We begin with a nanobody, a single-domain antibody fragment of 122 residues, and a target: a transcriptional regulator of the AraC family from *Vibrio ishigakensis*, a protein class that typically binds DNA. Residues are numbered sequentially along each chain shown, so antibody numbering schemes do not apply.

Target: MVSNLIKESLEIGFLDRVINFIESKLESEISLPMLSQYLGVSESTVKRKLASEKHTFSELVRDKRVSRGATLLRAGRTPITQIADACGYKTAAHFSAAFKSVYGCTPKTFRRERRQP
Starting design: QVQLQESGGGSVQAGGSLTLSCAASGYTSSINIMGWFRQAPGKENEGVAAIKIRGGTTTYADSVKGRFTISRDNAKDTVYLRMNSLKPEDTAIYYCASATIDSDTGEASYYWGQGTQVTVSS

In silico complex, binder last:
């Protein structure tokens, strides 16, 4: 009764579930087969539903990982290699390339020019 | 499990303002949405406002749009309901609620608090 009202008032959609999955696993392997199993639907269904909302799986994963990276870069002096690892990248080079593709500059440049107050 | 604790309720004259707070504890990292619902004496429960933790998207019941604002503190697991231009019909018990998503199964779970009384007198 009360829980049904709450379910109607606090709607959880497809994209909410995808983002929650990705963010819970940022430090580790994230793959489309894993997401497909988590959602209980085929990979093609996942791709189709994401595309209908103008997203791709790989772009969502990259965007969330580099966003976490930006937060860590603003927060302090943690070495770039450790930040890359905390964001699920195997190397600082891979992290830097992904970061640059989203932010337009390297992590090193970002930290130097956008220091946290 | 998630526990929710409301505060900030009380009595106020029509036209006045109150701000409610809801502090979450427990497995708060799994919280996806937080919101408020209310129950007036002799009436059914109604949803009031909700905010998605990721992205900050807000929704409101038509009866409170323009008067109530839901917000949250990203550094704390706390949401607020700022209630302005209060009317006697806003008198109700206000409950904080949350929806979580299990990161392994994708299942949603729902939690709510004990409620806080808001009384608006004419």
């Amino acid at each position: 009764m009360v829980s049904n009202l709450i379910k109607e008032s606090l709607e959880i959609g497809f994209l909410d579930r995808v983002i929650n999955f990705i963010e819970s696993k940022l430090e580790s392997e994230i793959s489309l087969p894993m997401l497909s199993q988590y959602l209980g639907v085929s990979e093609s269904t996942v791709k189709r539903k994401l595309a209908s909302e103008k997203h791709t799986f790989s772009e969502l994963v990259r965007d969330k990982r580099v966003s976490r990276g930006a937060t860590l870069l603003r927060a302090g002096r943690t070495p770039i290699t450790q930040i890359a690892d905390a964001c699920g990248y195997k190397t600082a080079a891979h992290f830097s390339a992904a970061f640059k593709s989203v932010y337009g500059c390297t992590p090193k440049t970002f930290r130097r020019e956008r220091r946290q107050p | 499990q998630v526990q929710l604790q409301e505060s900030g309720g009380g009595s106020v004259q029509a036209g006045g303002s109150l701000t409610l707070s809801c502090a979450a504890s427990g497995y708060t990292s799994s919280i996806n949405i937080m919101g408020w619902f209310r129950q007036a004496p002799g009436k059914e429960n109604e949803g009031v406002a909700a905010i998605k933790i990721r992205g900050g998207t807000t929704t409101y019941a038509d009866s409170v749009k323009g008067r109530f604002t839901i917000s949250r503190d990203n550094a704390k697991d706390t949401v607020y309901l700022r209630m302005n231009s209060l009317k006697p019909e806003d008198t109700a018990i206000y409950y904080c609620a949350s929806a979580t998503i299990d990161s392994d199964t994708g299942e949603a779970s729902y939690y709510w608090g004990q409620g806080t009384q808001v009384t608006v007198s004419s």

In the starting pose, the binder lies against the target's first helices and the loop between them. Binder residues Ile33, Ala99 and Ile101 meet a greasy patch at the target's Leu10 and Ile12, while Phe37, Ala97, Tyr110 and Trp112 cover its neighbors around Ile6. Charge pairs sit at the side: binder Lys52 with target Asp16, and binder Arg54 with target Glu23. Keep in mind that the structures here, like every gain or loss in binding, are computed and not measured at the bench. The starting design is our first current lead.

The first round makes one swap in CDR3, I101W. Ile101 packs against the target's Ile12, Asp16, Arg17 and Asn20. Within the binder, the I101W change is predicted to decrease affinity for the target by a large margin, so the current lead stays. No trustworthy placement emerges for Trp101, so its contacts cannot be read; the likely problem is that the indole is too bulky for this spot.

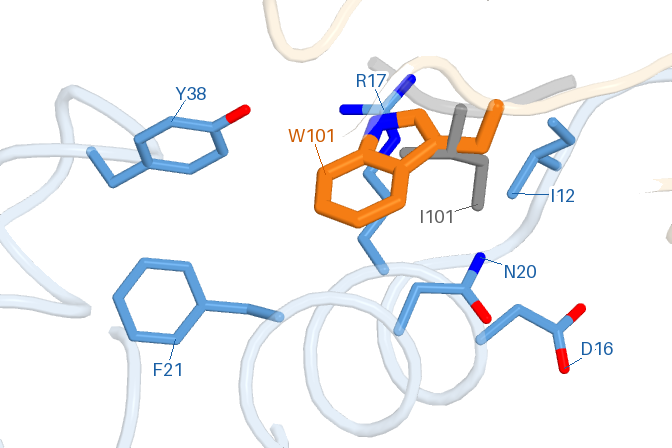
Close-up of I101W, with the old side chain in gray, the new one in orange and target residues Ile12, Asp16, Arg17, Asn20, Phe21 and Tyr38 in blue. These views use one predicted model apiece and draw its polar contacts as dashes; the discussion ignores those that don't recur across predictions.

The next round pairs N32K+K52L. Asn32 in CDR1 only grazes the target's Ile12, Asp16 and Asn20, whereas Lys52 in CDR2 forms a salt bridge with target Asp16. It would seem, from the prediction, that N32K+K52L leaves affinity for the target much lower, and the pair is dropped. The variant's pose is too uncertain to interpret. Leucine carries no charge to pair with Asp16, which may account for part of the loss, but the two swaps are not separated.

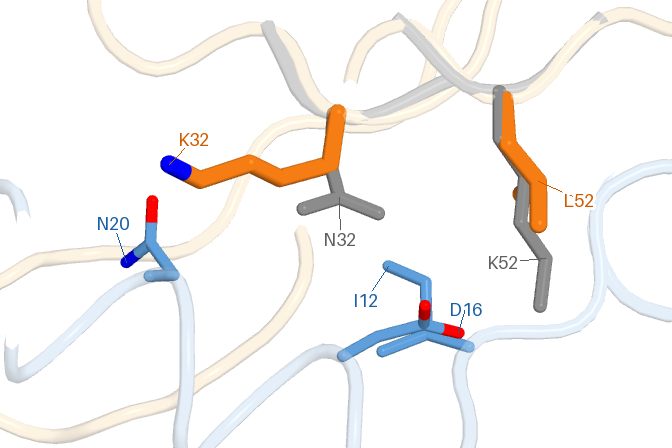
Close-up of N32K and K52L, the variant laid onto the earlier design's pose, with target residues Ile12, Asp16 and Asn20.

Now two gentle CDR3 swaps, T100S+Y110F. Thr100 makes only slight contact with target Ile12; Tyr110 packs on target Ile6 and Lys7. The complex between the target and the T100S+Y110F variant is predicted to bind less tightly than the current lead, which therefore stands. Each swap removes very little, a methyl or a hydroxyl, and with no reliable pose the contacts cannot tell us which one matters.

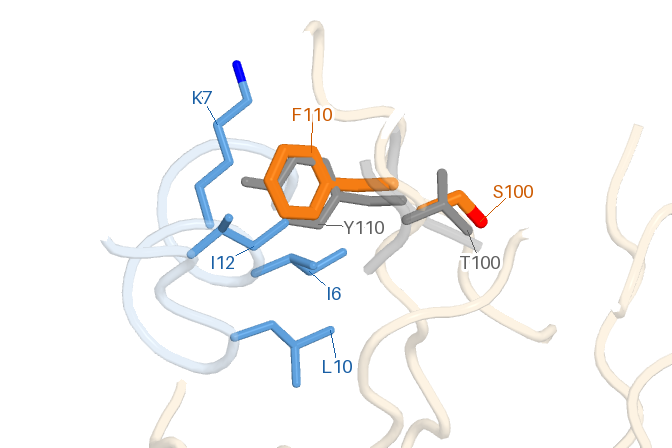
Close-up of T100S and Y110F, with target residues Ile6, Lys7, Leu10 and Ile12.

Two glycines change in the following round, G55T+G106N. Gly55 in CDR2 has no steady contact with the target, and Gly106 in CDR3 offers only a backbone hydrogen bond to target Arg17. G55T+G106N is predicted to render the binder more potent at binding the target, and it becomes the current lead. Asn106 keeps the backbone bond, adds a side-chain hydrogen bond to Arg17, and packs on Arg17 and Tyr38; Thr55 just grazes Ile19. The polar side chain at 106 is the likelier contributor, though the pair was only tried together.

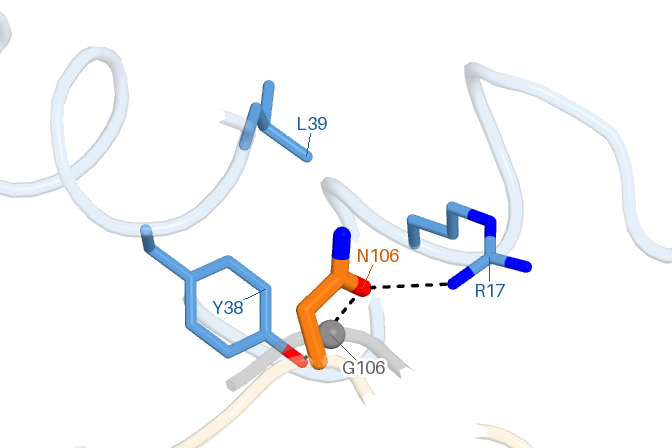
Close-up of G106N, with target residues Arg17, Tyr38 and Leu39.

R54L comes next, alone. In the current lead, Arg54 packs on target Ile19 and Glu23, forms a salt bridge with Glu23 and hydrogen-bonds to Asn20. If R54L is applied to the binder, binding is expected to stay roughly flat, so the swap is not carried forward. Leu54 still packs on Ile19, Asn20 and Glu23, but the charge pair is gone, as is a hydrogen bond from binder Asn32 to Asn20. Perhaps the greasy contact roughly offsets the lost polar ones.

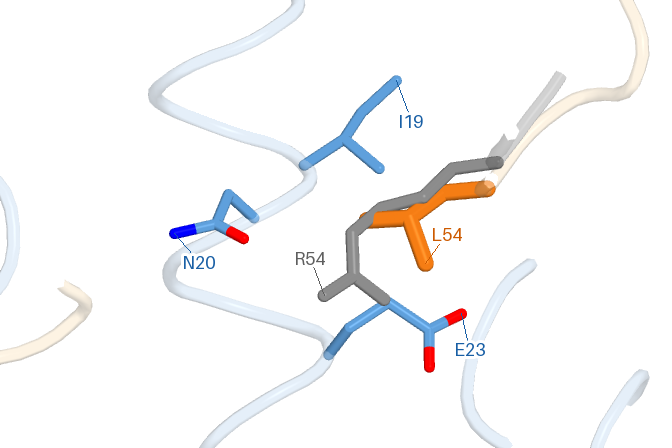
Close-up of R54L, with target residues Ile19, Asn20 and Glu23.

In CDR1, the swap is N32I. Asn32 hydrogen-bonds to target Asn20 and packs on it. The N32I variant is predicted to bind the target more avidly than the current lead, and it takes over that role. Ile32 gives up the hydrogen bond but packs on both Ile12 and Asn20. A plausible reading is that a nonpolar side chain suits the nonpolar Ile12 better than an amide does.

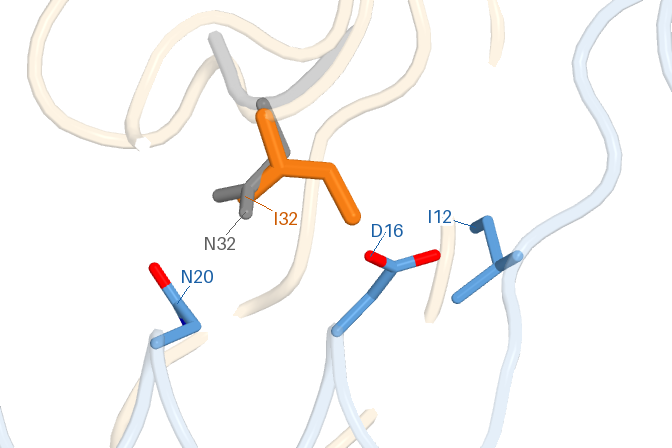
Close-up of N32I, with target residues Ile12, Asp16 and Asn20.

Back to CDR3 for Y110Q. Tyr110 now packs on target Ile6, Lys7 and Ile12. Within the binder, the Y110Q change is predicted to decrease affinity for the target, and the lead is unchanged. Gln110 packs only on Leu10, and binder Phe37 and Asn45 both lose their packing on Leu5. A polar amide probably covers this greasy surface less well than an aromatic ring.

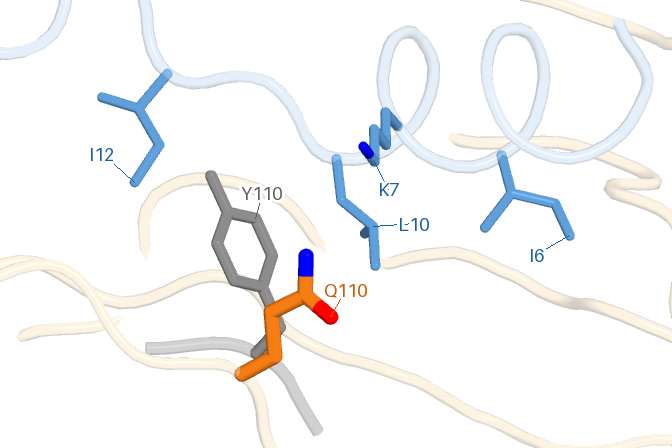
Close-up of Y110Q, with target residues Ile6, Lys7, Leu10 and Ile12.

The next round joins R54G+I101V. Arg54 has its salt bridge with target Glu23 and its hydrogen bond to Asn20; Ile101 packs on Ile12 and Arg17. It would seem, as far as prediction goes, that R54G+I101V leaves affinity for the target higher, and both swaps are carried forward. Gly54 makes a backbone hydrogen bond to Lys64, while Val101 stays on Ile12 and gains a backbone hydrogen bond to Asn20. The slimmer valine may allow a closer fit, but the share due to each swap is unknown.

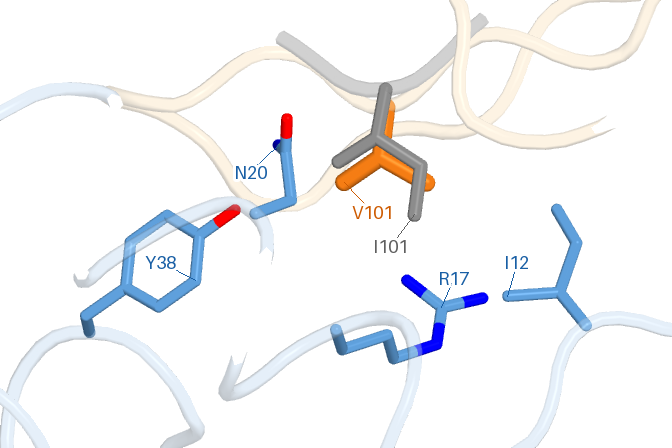
Close-up of I101V, with target residues Ile12, Arg17, Asn20 and Tyr38.

Consider D102E+N106G. Asp102 makes a backbone hydrogen bond to target Tyr38, and Asn106 holds Arg17 and packs on Tyr38. The complex between the target and the D102E+N106G variant is predicted to bind less tightly than the current lead, which remains in place. Glu102 loses its backbone bond, and Gly106 keeps only its own. Binder Val101 and Asp104 also lose their bonds to Asn20 and Lys25. Losing the Asn106 side chain is a likely part of the cost, though not one this round isolates.

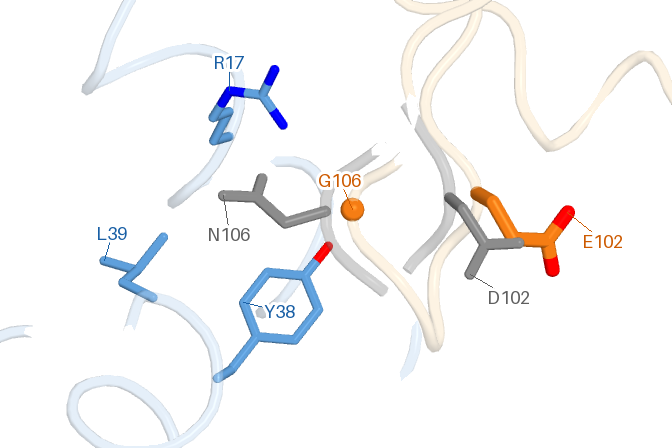
Close-up of D102E and N106G, with target residues Arg17, Tyr38 and Leu39.

Then S29T+G54Y. Ser29 in CDR1 only skims target Asn20, and Gly54 has its backbone hydrogen bond to Lys64. S29T+G54Y is predicted to render the binder neither more nor less potent at binding the target, and the lead is kept. Tyr54 retains the backbone bond and also packs on Ile19, Asn20 and Glu23, while Thr29 has no steady contact. The added packing seems to bring no net benefit, for reasons the contacts do not show.

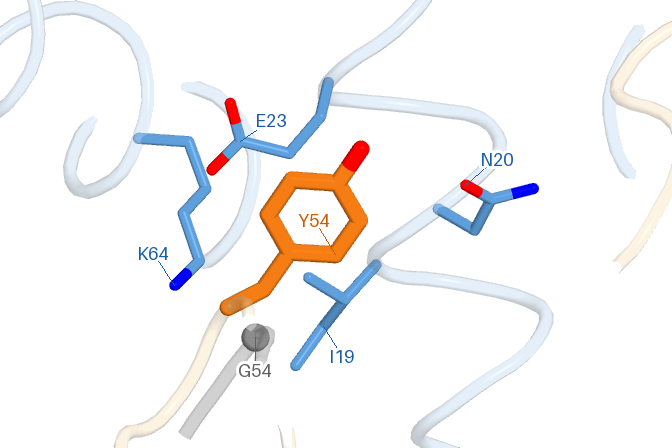
Close-up of G54Y, with target residues Ile19, Asn20, Glu23 and Lys64.

Two CDR3 positions change in A97V+N106M. Ala97 packs on target Ile6; Asn106 bonds to Arg17 through both backbone and side chain. If A97V+N106M is applied to the binder, binding is expected to go down sharply, so neither swap is kept. Val97 shifts its packing to Leu10. Met106 packs on Tyr38 and Leu39 but has no side-chain hydrogen bond to Arg17, and binder residues 101 and 102 lose their backbone bonds. Methionine's lack of a polar group probably hurts, with Val97 a possible partner in the loss.

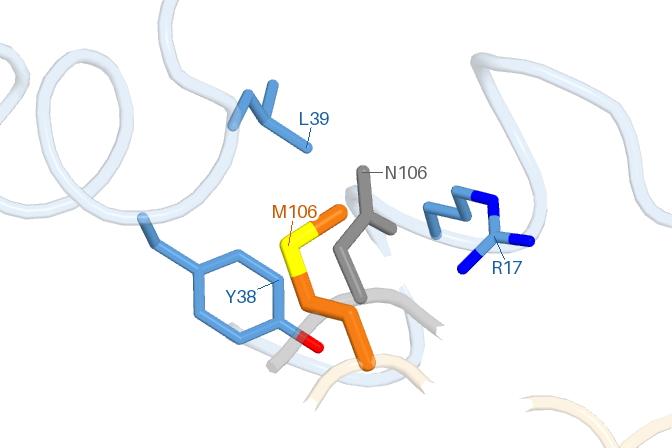
Close-up of N106M, with target residues Arg17, Tyr38 and Leu39.

Position 106 returns in I32L+N106F. Ile32 packs on target Ile12 and Asn20, and Asn106 makes its usual contacts with Arg17 and Tyr38. The I32L+N106F variant is predicted to bind the target far less avidly than the current lead, which stays. Leu32 keeps the same two contacts. Phe106 packs on Tyr38 but loses the side-chain bond to Arg17, and the bonds made by binder residues 101, 102 and 104 disappear too. The contacts point toward Phe106, without proving it.

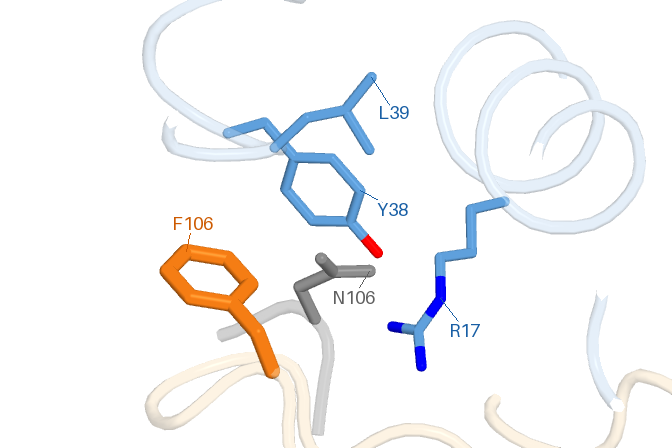
Close-up of N106F, with target residues Arg17, Tyr38 and Leu39.

Here Y110Q reappears with a companion, S29E+Y110Q. Ser29 skims target Asn20, and Tyr110 covers Ile6, Lys7 and Ile12. Within the binder, the S29E+Y110Q change is predicted to decrease affinity for the target, and the lead holds. Glu29 still only skims Asn20, and Gln110 again reaches just Leu10. The lost aromatic packing is the natural suspect, as Y110Q is also predicted to weaken binding by itself.

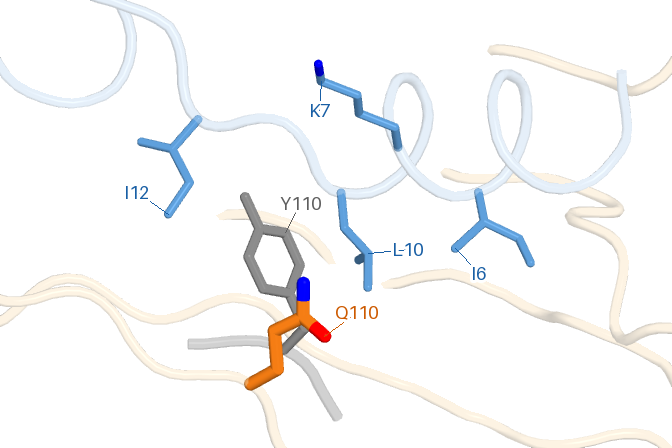
Close-up of Y110Q, with target residues Ile6, Lys7, Leu10 and Ile12.

S103A is a single small swap. Ser103 sits near target Asn20, Phe21, Ser24, Lys25 and Tyr38, with only light contact. It would seem, by prediction, that S103A leaves affinity for the target about where it was, and the swap is not adopted. Ala103 has the same light contacts, so the serine hydroxyl probably does little here.

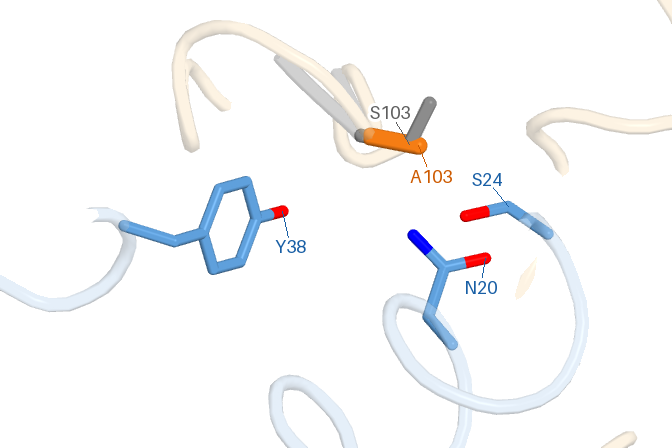
Close-up of S103A, with target residues Asn20, Ser24 and Tyr38.

CDR1 and CDR3 change together in I33K+V101M. Ile33 packs on target Leu10 and Ile12; Val101 packs on Ile12 and has a backbone bond to Asn20. The complex between the target and the I33K+V101M variant is predicted to bind far less tightly than the current lead, so the lead survives. Lys33 gains a salt bridge with Asp16 and a hydrogen bond to the backbone of Glu11, but leaves Ile12, and binder Lys52 loses Asp16. A charge placed among greasy residues is a likely cost; Met101's share is unclear.

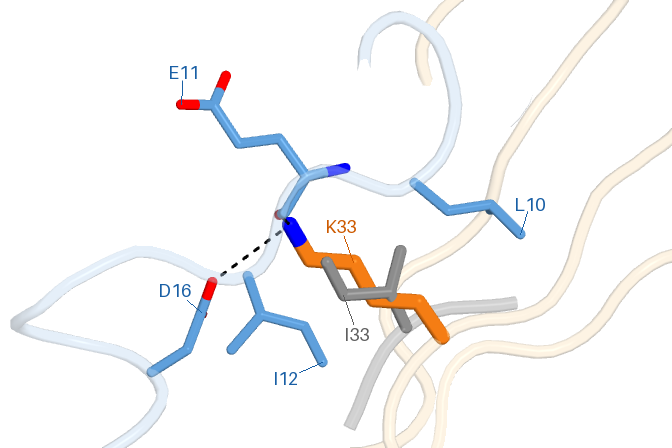
Close-up of I33K, with target residues Leu10, Glu11, Ile12 and Asp16.

The same position gets a large aromatic in I33W, with Ile33 again starting on target Leu10 and Ile12. I33W is predicted to render the binder much less potent at binding the target, and it is set aside. Trp33 packs on Leu10 and hydrogen-bonds to its backbone, but loses Ile12, while binder Phe37, Ala99 and Tyr110 each give up a contact. The side chain is probably too large for the space.

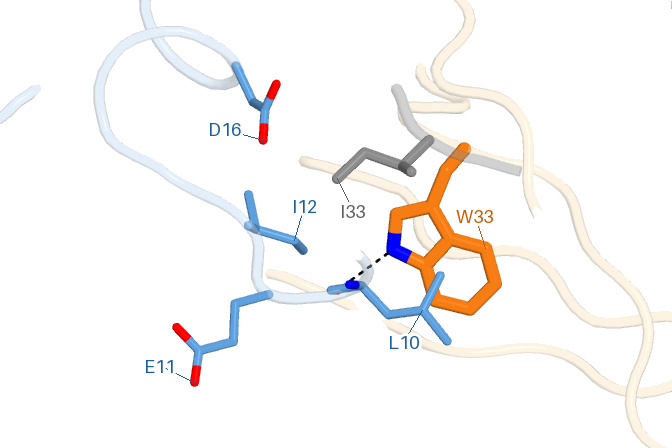
Close-up of I33W, with target residues Leu10, Glu11, Ile12 and Asp16.

Y110S tests a small polar residue where Tyr110 packs on target Ile6, Lys7 and Ile12. If Y110S is applied to the binder, binding is expected to go down, and the lead is retained. Ser110 only grazes Leu10, and binder Phe37 loses Leu5. Serine is likely too small to cover the patch.

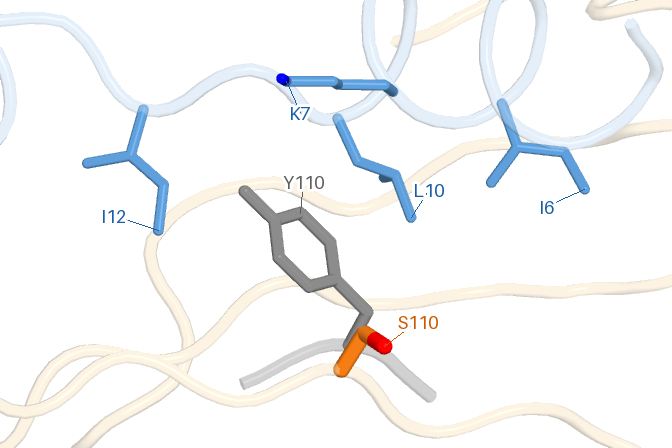
Close-up of Y110S, with target residues Ile6, Lys7, Leu10 and Ile12.

Finally, I33Y+Y110F alters two neighbors of the greasy patch: Ile33 on target Leu10 and Ile12, and Tyr110 on Ile6, Lys7 and Ile12. The I33Y+Y110F variant is predicted to bind the target far less avidly than the current lead, and is not carried forward. Yet Tyr33 keeps both contacts and adds Glu11, and Phe110 keeps all three of its own. The contacts do not explain this loss.

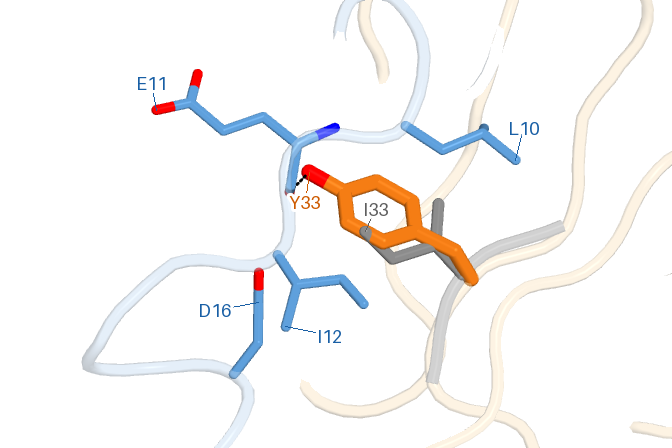
Close-up of I33Y, with target residues Leu10, Glu11, Ile12 and Asp16.

The best design overall is therefore the lead formed by R54G+I101V on top of N32I and G55T+G106N. It is predicted to bind far better than the starting design, though its modelled interface earns only moderate confidence.

Final design: QVQLQESGGGSVQAGGSLTLSCAASGYTSSIIIMGWFRQAPGKENEGVAAIKIGTGTTTYADSVKGRFTISRDNAKDTVYLRMNSLKPEDTAIYYCASATVDSDTNEASYYWGQGTQVTVSS

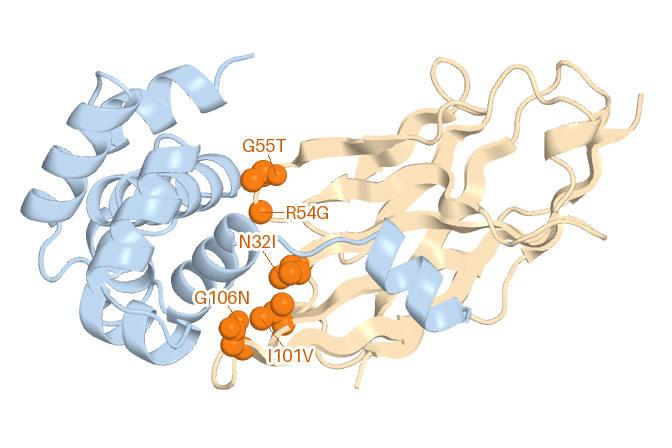
The whole final complex, with the target in pale blue, the binder in pale orange, and the side chains that differ from the start as orange spheres.

What does this target want from a binder? The predictions favor a snug, greasy center with polar contacts around it. At binder position 33, keep isoleucine against Leu10 and Ile12: tryptophan alone is predicted to be very costly, and lysine and tyrosine fare badly in pairs. At 32, isoleucine helps by itself. At 101, valine arrives in a favorable pair, while tryptophan alone does badly; avoid bulk there. At 110, keep tyrosine over Ile6, Lys7 and Ile12, since glutamine and serine each weaken predicted binding alone; phenylalanine appears only in losing pairs, so its own effect is open. At 106, asparagine is favored for Arg17 and Tyr38, with glycine, methionine and phenylalanine all losing in company. Lys52 is worth keeping opposite Asp16, though its one replacement came with another swap. Positions 54 and 103 look forgiving, so extra contacts at 54 need not pay. Phe37, Ala99 and Trp112 also line the modelled interface, but no round changes them, so their importance remains an inference from contacts alone.